A nanobody against a Chryseobacterium DUF6759 protein

An exposed phenylalanine lay on a beta strand of the target, a DUF6759 domain-containing protein from Chryseobacterium, with a lysine two positions along and a helix nearby. All structures and binding outcomes described here were computed, not measured.

Target sequence: MNPAAQTEREYQALIKTYKPETTDVLNSLLNDSSNSPNVSVSVENKSNCNMVLTISGNNYFKKIPIAANKTGSAMVPKNQNYNLSGMLCNSVYQKTKYIAGSFSIKLSN

Starting nanobody: QVQLVESGGGLVQVGGSLRLSCVVSGSISSKYEIGWYRQAPGKRREMVADIYIYGGTNYAGSVKGRFTISRDNAKKTSYLQMNNVKPEDTGVYYCRLRDLGEYWGQGTQVTVSS

Here is the predicted structure of the unmutated complex.
């Protein structure tokens, strides 16, 4: 089975139970509170495939389903390294990032 | 429904090598993350090594260059290769699986003798 088909199956399973953090992310972006222990991460899926973004760090692990050409977001504890990973259709995306403030990225294949 | 079983612990001399295994059984998602942790008597459990979903790794500074984490997805097994072991490596070693939940094994004892 190709990676894109595996990712689509995982995406479909996750959206049945996924609870978006839209309100918390919007509040963080609008208020930009430096005293908050959490900051927002926003990832735009600029591909034609659904994806599942995995964010992992110290005491944090989340899988975020992101529809083709849409943005996914989450609040993460600040001031630590994260591994951000997922399939963009048939291409692997993986990056380690120290996140101390709100972080936004656009992923294309 | 998910179980992790560590094995391969035992007595090893300072400077020696030991390979630990962690077998995952039960229903898990197709993409998951495995880590190894250890706990010495009287100390907090600490991270030793992580292997991420797509193969990236991370190591505690105290084991970097001596330990290697790997994974065989077909066998649903993770390995921790421990080389040039030191007395401070003594402890109970646990594997941890991250999936949509967090799962822990029961641990395997490693004792480094001088």
């Amino acid at each position: 089975m190709n990676p894109a088909a595996q990712t689509e199956r995982e995406y479909q399973a996750l959206i049945k139970t996924y609870k978006p953090e839209t309100t918390d992310v919007l509040n963080s972006l609008l208020n930009d509170s430096s005293n908050s222990p959490n900051v927002s991460v926003s990832v735009e899926n600029k591909s034609n495939c659904n994806m599942v973004l995995t964010i992992s760090g110290n005491n944090y692990f989340k899988k975020i389903p992101i529809a083709a050409n849409k943005t996914g977001s989450a609040m993460v504890p600040k001031n630590q390294n994260y591994n951000l990973s997922g399939m963009l259709c048939n291409s692997v995306y993986q990056k380690t990032k120290y996140i101390a403030g709100s972080f936004s990225i656009k992923l294309s294949n | 429904q998910v179980q992790l079983v560590e094995s391969g612990g035992g007595l090893v001399q300072v400077g020696g090598s030991l390979r630990l295994s962690c077998v995952v059984s039960g229903s898990i998602s197709s993409k998951y993350e495995i880590g190894w942790y250890r706990q010495a008597p009287g100390k907090r459990r600490e991270m030793v090594a992580d292997i991420y979903i797509y193969g990236g790794t991370n190591y505690a500074g105290s084991v970097k260059g001596r330990f290697t984490i790997s994974r065989d997805n077909a066998k649903k097994t993770s390995y921790l290769q421990m080389n040039n072991v030191k007395p401070e490596d003594t402890g109970v070693y646990y594997c941890r699986l991250r999936d949509l939940g967090e799962y822990w094994g029961q641990g395997t004892q490693v004792t480094v003798s001088s």

Residues are numbered sequentially along each chain, not by an antibody scheme. Substitutions were always in the binder, and each trial was compared with the baseline, the best design so far.

The first trial changed lysine 31 to glutamine, glutamate 33 to phenylalanine and tyrosine 52 to tryptophan. Lys31 had formed a salt bridge with target Glu10, Glu33 had hydrogen-bonded to target Ser56, and Tyr52 had rested on target Asn83. The variant ranked far lower. It had no reliable pose, and no single substitution could be blamed.

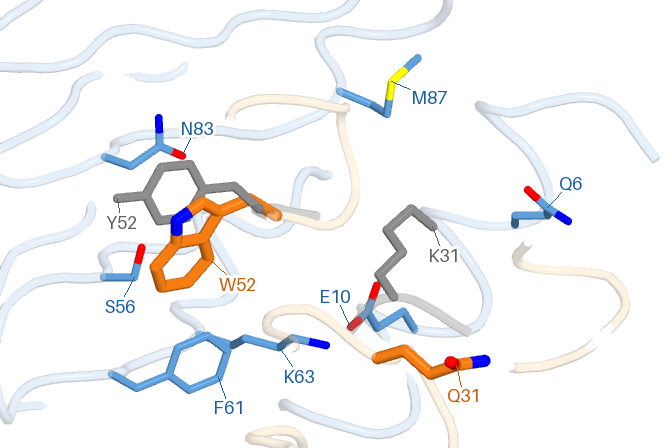
Tyrosine 52 to tryptophan and lysine 31 to glutamine, overlaid on the earlier pose near target Asn83 and Glu10, with old side chains gray, new ones orange and target residues blue. Dashes in these pictures mark polar contacts in a single prediction; some don't hold up in repeat predictions, and the text doesn't count them.

Trial 2 changed tyrosine 52 to isoleucine and tyrosine 54 to leucine, removing the CDR2 rings that met target Asn83 and target Ser85, Gly86, Met87 and Val92, respectively. Predicted binding was greatly reduced. The model found no convincing placement, perhaps because branched side chains covered these strands poorly.

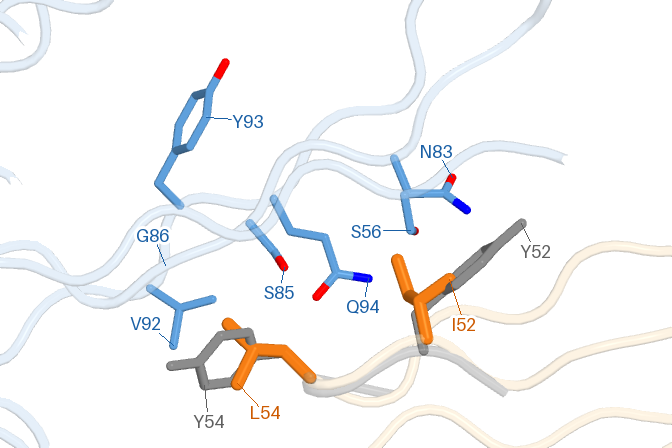
Tyrosine 54 to leucine and tyrosine 52 to isoleucine, near target Asn83, Ser85 and Val92.

Trial 3 changed lysine 31 to tyrosine, giving up the CDR1 salt bridge to target Glu10. The modelled interface improved, and this became the baseline. Tyr31 lay against target Gln6 and Glu10 and kept the backbone hydrogen bond to target Lys63. Broader contact with the helix may have compensated for the lost charge.

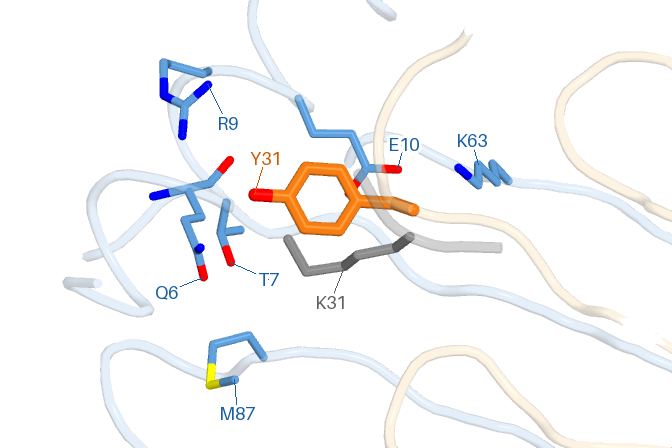
Lysine 31 to tyrosine, near target Gln6, Glu10 and Lys63.

Trial 4 combined tyrosine 31 to phenylalanine, against the target helix, with tyrosine 54 to arginine, on the patch around target Gly86. The design ranked far lower and could not be placed with confidence. A flexible cation might have suited that uncharged patch poorly, although the two effects were not separated.

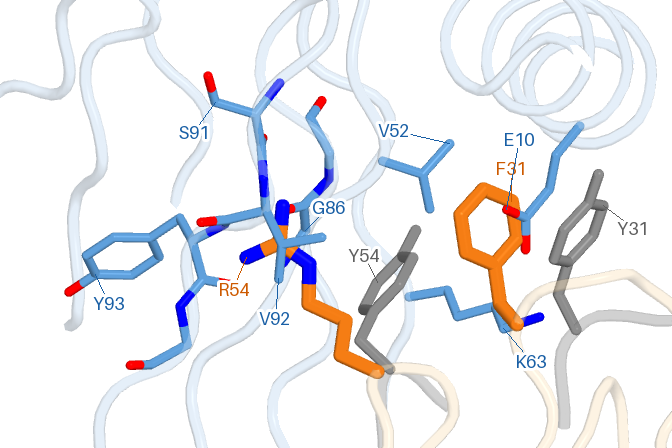
Tyrosine 54 to arginine and tyrosine 31 to phenylalanine, overlaid on the earlier pose near target Gly86, Met87 and Glu10.

Trial 5 changed isoleucine 53 to proline, where CDR2 rested on target Thr54. Predicted binding was improved, and the proline was kept. It also touched Thr54, while binder Ser29 gained a hydrogen bond to target Lys63. Proline restricts the backbone and may have steadied the loop between its two tyrosines.

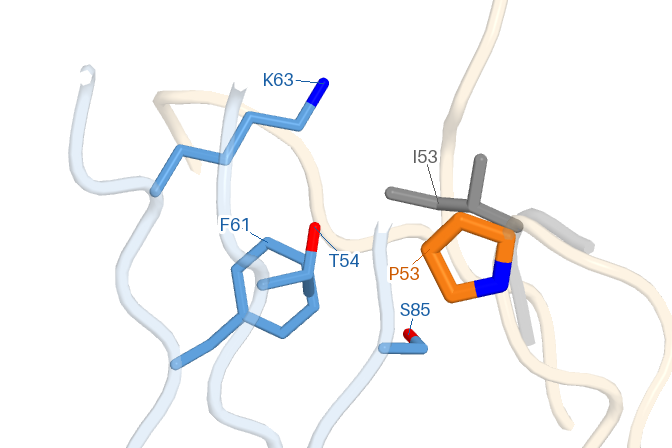
Isoleucine 53 to proline, near target Thr54 and Phe61.

Trial 6 changed glutamate 33 to glutamine, neutralizing a side chain that hydrogen-bonded to target Ser56 and lay against target Phe61. The modelled interface deteriorated sharply. Gln33 retained both interactions, so the contacts did not explain the loss.

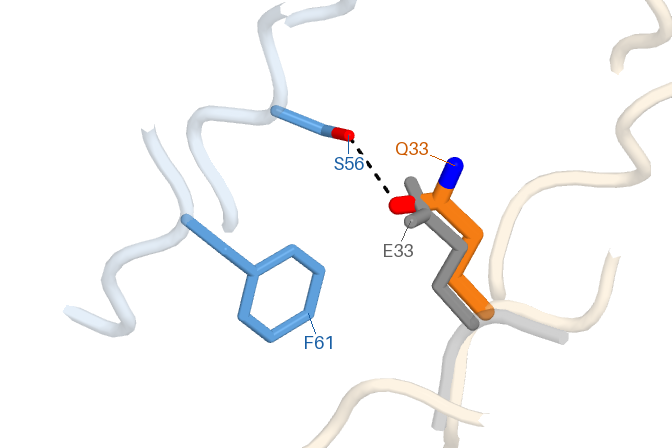
Glutamate 33 to glutamine, beside target Ser56 and Phe61.

Trial 7 changed serine 29 to tyrosine, serine 30 to asparagine and proline 53 to glutamine. On the target, Ser29 had contacted Glu10 and Lys63, Ser30 had hydrogen-bonded to Gln6, and Pro53 had touched Thr54. This combination ranked far lower. Gln53 formed hydrogen bonds to target Thr54 and Lys63, but binder positions 29, 30 and 31 each lost one. Those losses, or a looser CDR2, may have outweighed the gains.

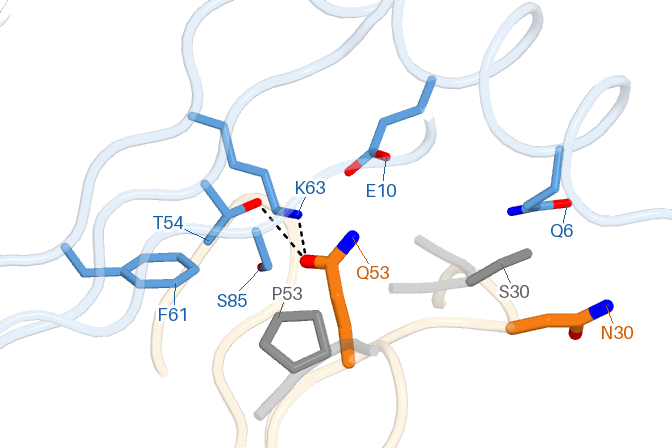
Proline 53 to glutamine and serine 30 to asparagine, near target Thr54, Lys63 and Gln6.

Trial 8 changed serine 29 to histidine, glutamate 33 to glutamine and leucine 100 to glutamate. The first two had contacted target Glu10 and Lys63, and Ser56 and Phe61, respectively; Leu100 in CDR3 had only grazed target Leu14 and Lys63. The design ranked higher, and all three were carried forward. His29 lay on Glu10, Gln33 kept its partners, Glu100 settled against Leu14, and binder Tyr31 reached target Met87. Since Gln33 alone had been unfavorable, its effect apparently depended on the accompanying substitutions.

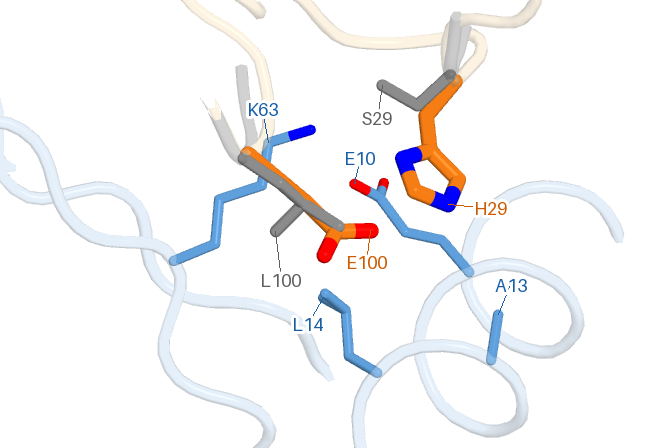
Serine 29 to histidine and leucine 100 to glutamate, near target Glu10, Leu14 and Lys63.

Trial 9 changed arginine 98 to leucine. This CDR3 arginine had lain against target Phe61 and hydrogen-bonded to the backbone of target Gly57. Predicted binding was severely reduced, with no dependable pose. Leucine cannot donate side-chain hydrogen bonds, so the substitution probably removed an anchor.

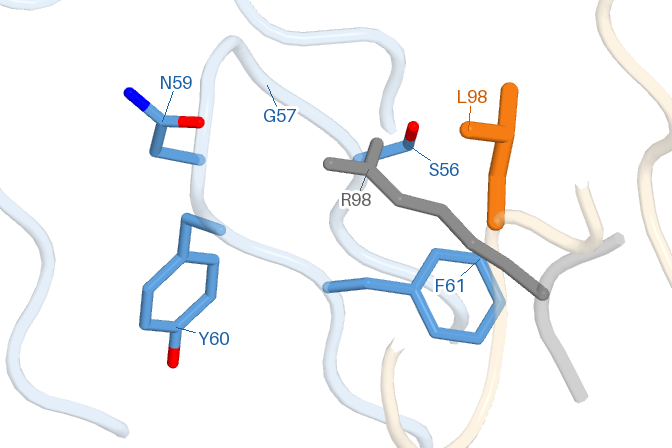
Arginine 98 to leucine, overlaid on the earlier pose near target Gly57 and Phe61.

In trial 10, tyrosine 52 to valine shortened a side chain spanning target Ser56 and Asn83. The modelled interface deteriorated markedly. Val52 reached only Asn83, and binder Tyr31 and Tyr54 lost contact with target Met87 and Val92, respectively. The ring seemed to help seat both loops.

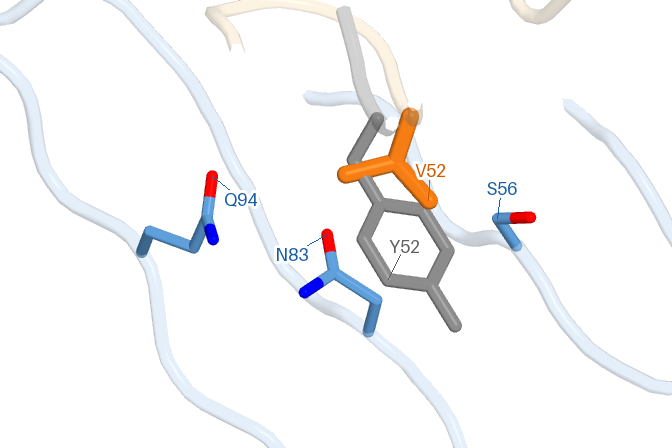
Tyrosine 52 to valine, near target Ser56 and Asn83.

Trial 11 paired glutamine 33 to asparagine, at target Ser56 and Phe61, with glutamate 100 to arginine, at target Leu14. The pair ranked far lower. Asn33 kept both partners, but Arg100 only brushed the helix, and binder Pro53 lost contact with target Thr54 and Phe61. Either the shorter amide or the reversed charge could have disturbed the fit.

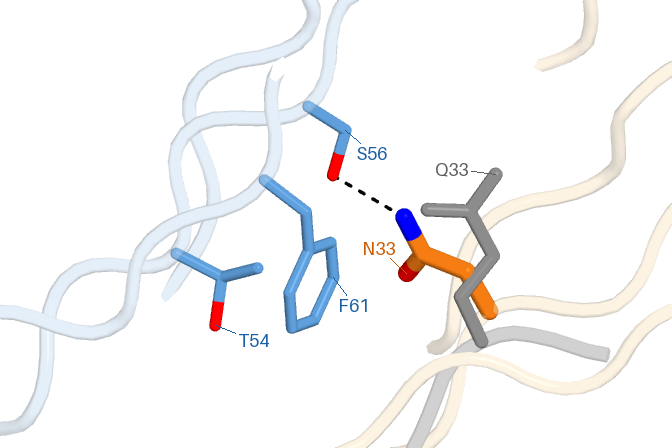
Glutamine 33 to asparagine, near target Thr54, Ser56 and Phe61.

Trial 12 changed histidine 29 to tyrosine, enlarging the ring that lay on target Glu10. Predicted binding was much reduced. Tyr29 made a backbone hydrogen bond to target Gln6, but binder Tyr31, Pro53 and Glu100 lost contact with target Met87, Phe61 and Leu14, respectively. The larger ring may have shifted the whole binder.

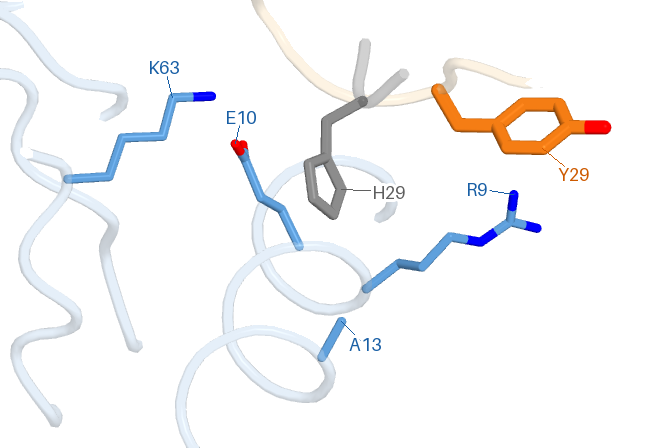
Histidine 29 to tyrosine, near target Arg9, Glu10 and Ala13.

In trial 13, tyrosine 54 to phenylalanine removed the hydroxyl from the ring covering target Ser85, Gly86, Met87 and Val92. The variant ranked lower. Phe54 kept those contacts, although binder Tyr31 lost Met87. The hydroxyl appeared to help, for reasons the contacts left unclear.

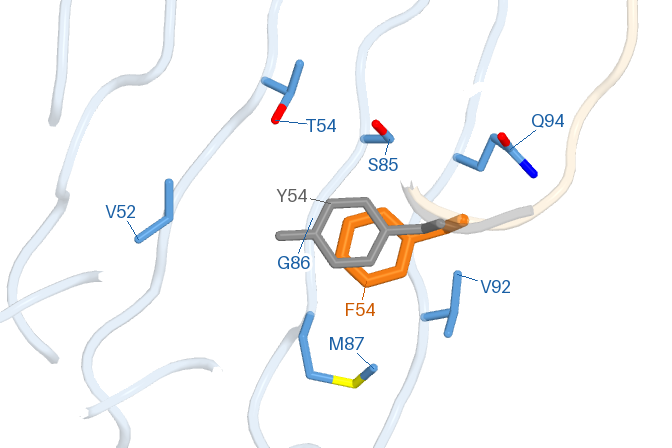
Tyrosine 54 to phenylalanine, near target Ser85, Gly86, Met87 and Val92.

Trial 14 changed proline 53 to isoleucine, restoring the original residue where proline now touched target Thr54 and Phe61. The modelled interface deteriorated greatly. Ile53 touched both, but binder Gly56 lost its backbone hydrogen bond to target Gln94, again suggesting that proline acted through loop shape.

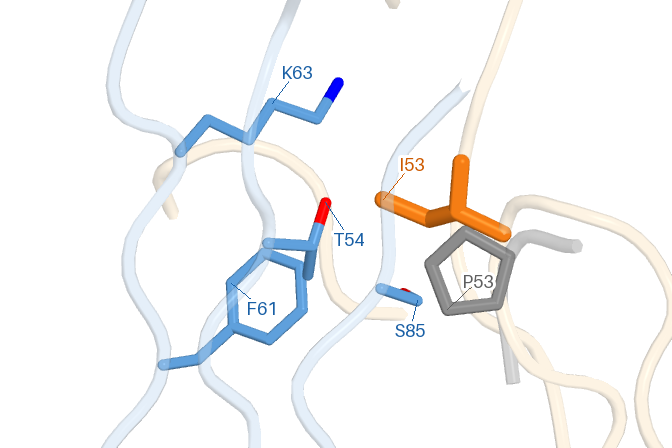
Proline 53 to isoleucine, near target Thr54 and Phe61.

Trial 15 changed tyrosine 52 to leucine, at target Ser56 and Asn83, and glutamate 100 to leucine, at target Leu14. The design ranked far lower and lacked a credible pose. This agreed with the earlier replacements of Tyr52, although Leu100 may have contributed.

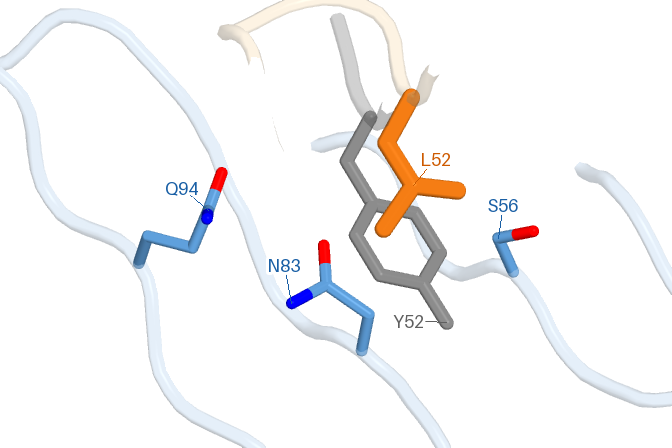
Tyrosine 52 to leucine, near target Ser56, Asn83 and Gln94.

Trial 16 changed tyrosine 31 to arginine and aspartate 99 to glutamate. Tyr31 had contacted target Gln6, Met87 and Lys63; Asp99 had formed a salt bridge with Lys63 but sat near the like charge of target Glu10. Predicted binding was improved, and both were kept. Arg31 formed a salt bridge with Glu10 and hydrogen bonds to target Thr7 and the Pro3 backbone. Glu99 made a backbone hydrogen bond to Lys63, and binder Tyr54 gained one to the backbone of target Val52, though His29 and Glu100 lost their packing. Better charge matching around Glu10 was a plausible reason, but neither substitution was tested alone.

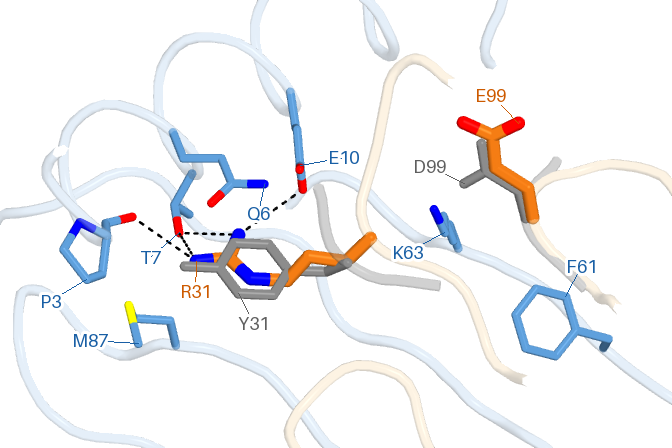
Tyrosine 31 to arginine and aspartate 99 to glutamate, near target Pro3, Thr7, Glu10 and Lys63.

This design was the best overall, ranking far higher than the start, with a confidently modelled interface. It carried His29, Arg31, Gln33, Pro53, Glu99 and Glu100.

Final nanobody: QVQLVESGGGLVQVGGSLRLSCVVSGSIHSRYQIGWYRQAPGKRREMVADIYPYGGTNYAGSVKGRFTISRDNAKKTSYLQMNNVKPEDTGVYYCRLREEGEYWGQGTQVTVSS

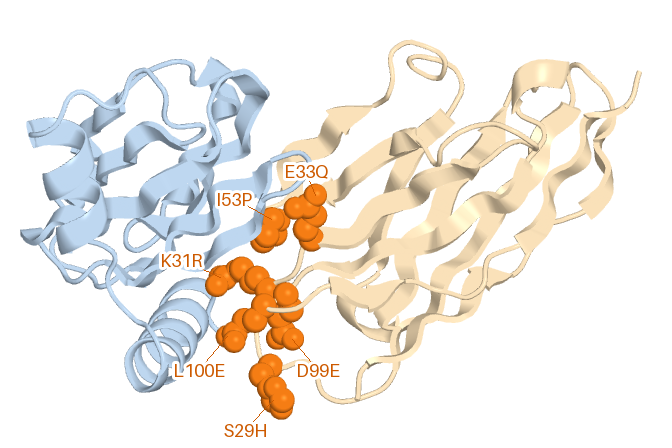
The final complex, with the target pale blue, the binder pale orange and side chains that differ from the start as orange spheres.

Against the target's strands, the predictions favored a binder with Tyr52 over Ser56 and Asn83, Tyr54 over Ser85 to Met87, and a rigid Pro53 between them. They also favored binder Arg98, lying on target Phe61 and hydrogen-bonding to the adjacent loop backbone. Position 33 suited glutamate or, in the right setting, glutamine beside target Ser56. At the helix, position 31 favored a large side chain with polar groups, either tyrosine or, together with Glu99, an arginine paired with target Glu10. The predictions disfavored replacing either CDR2 tyrosine, putting leucine at 98, returning to isoleucine at 53 or placing tyrosine at 29, and they showed that a substitution could keep its own contacts yet still rank lower.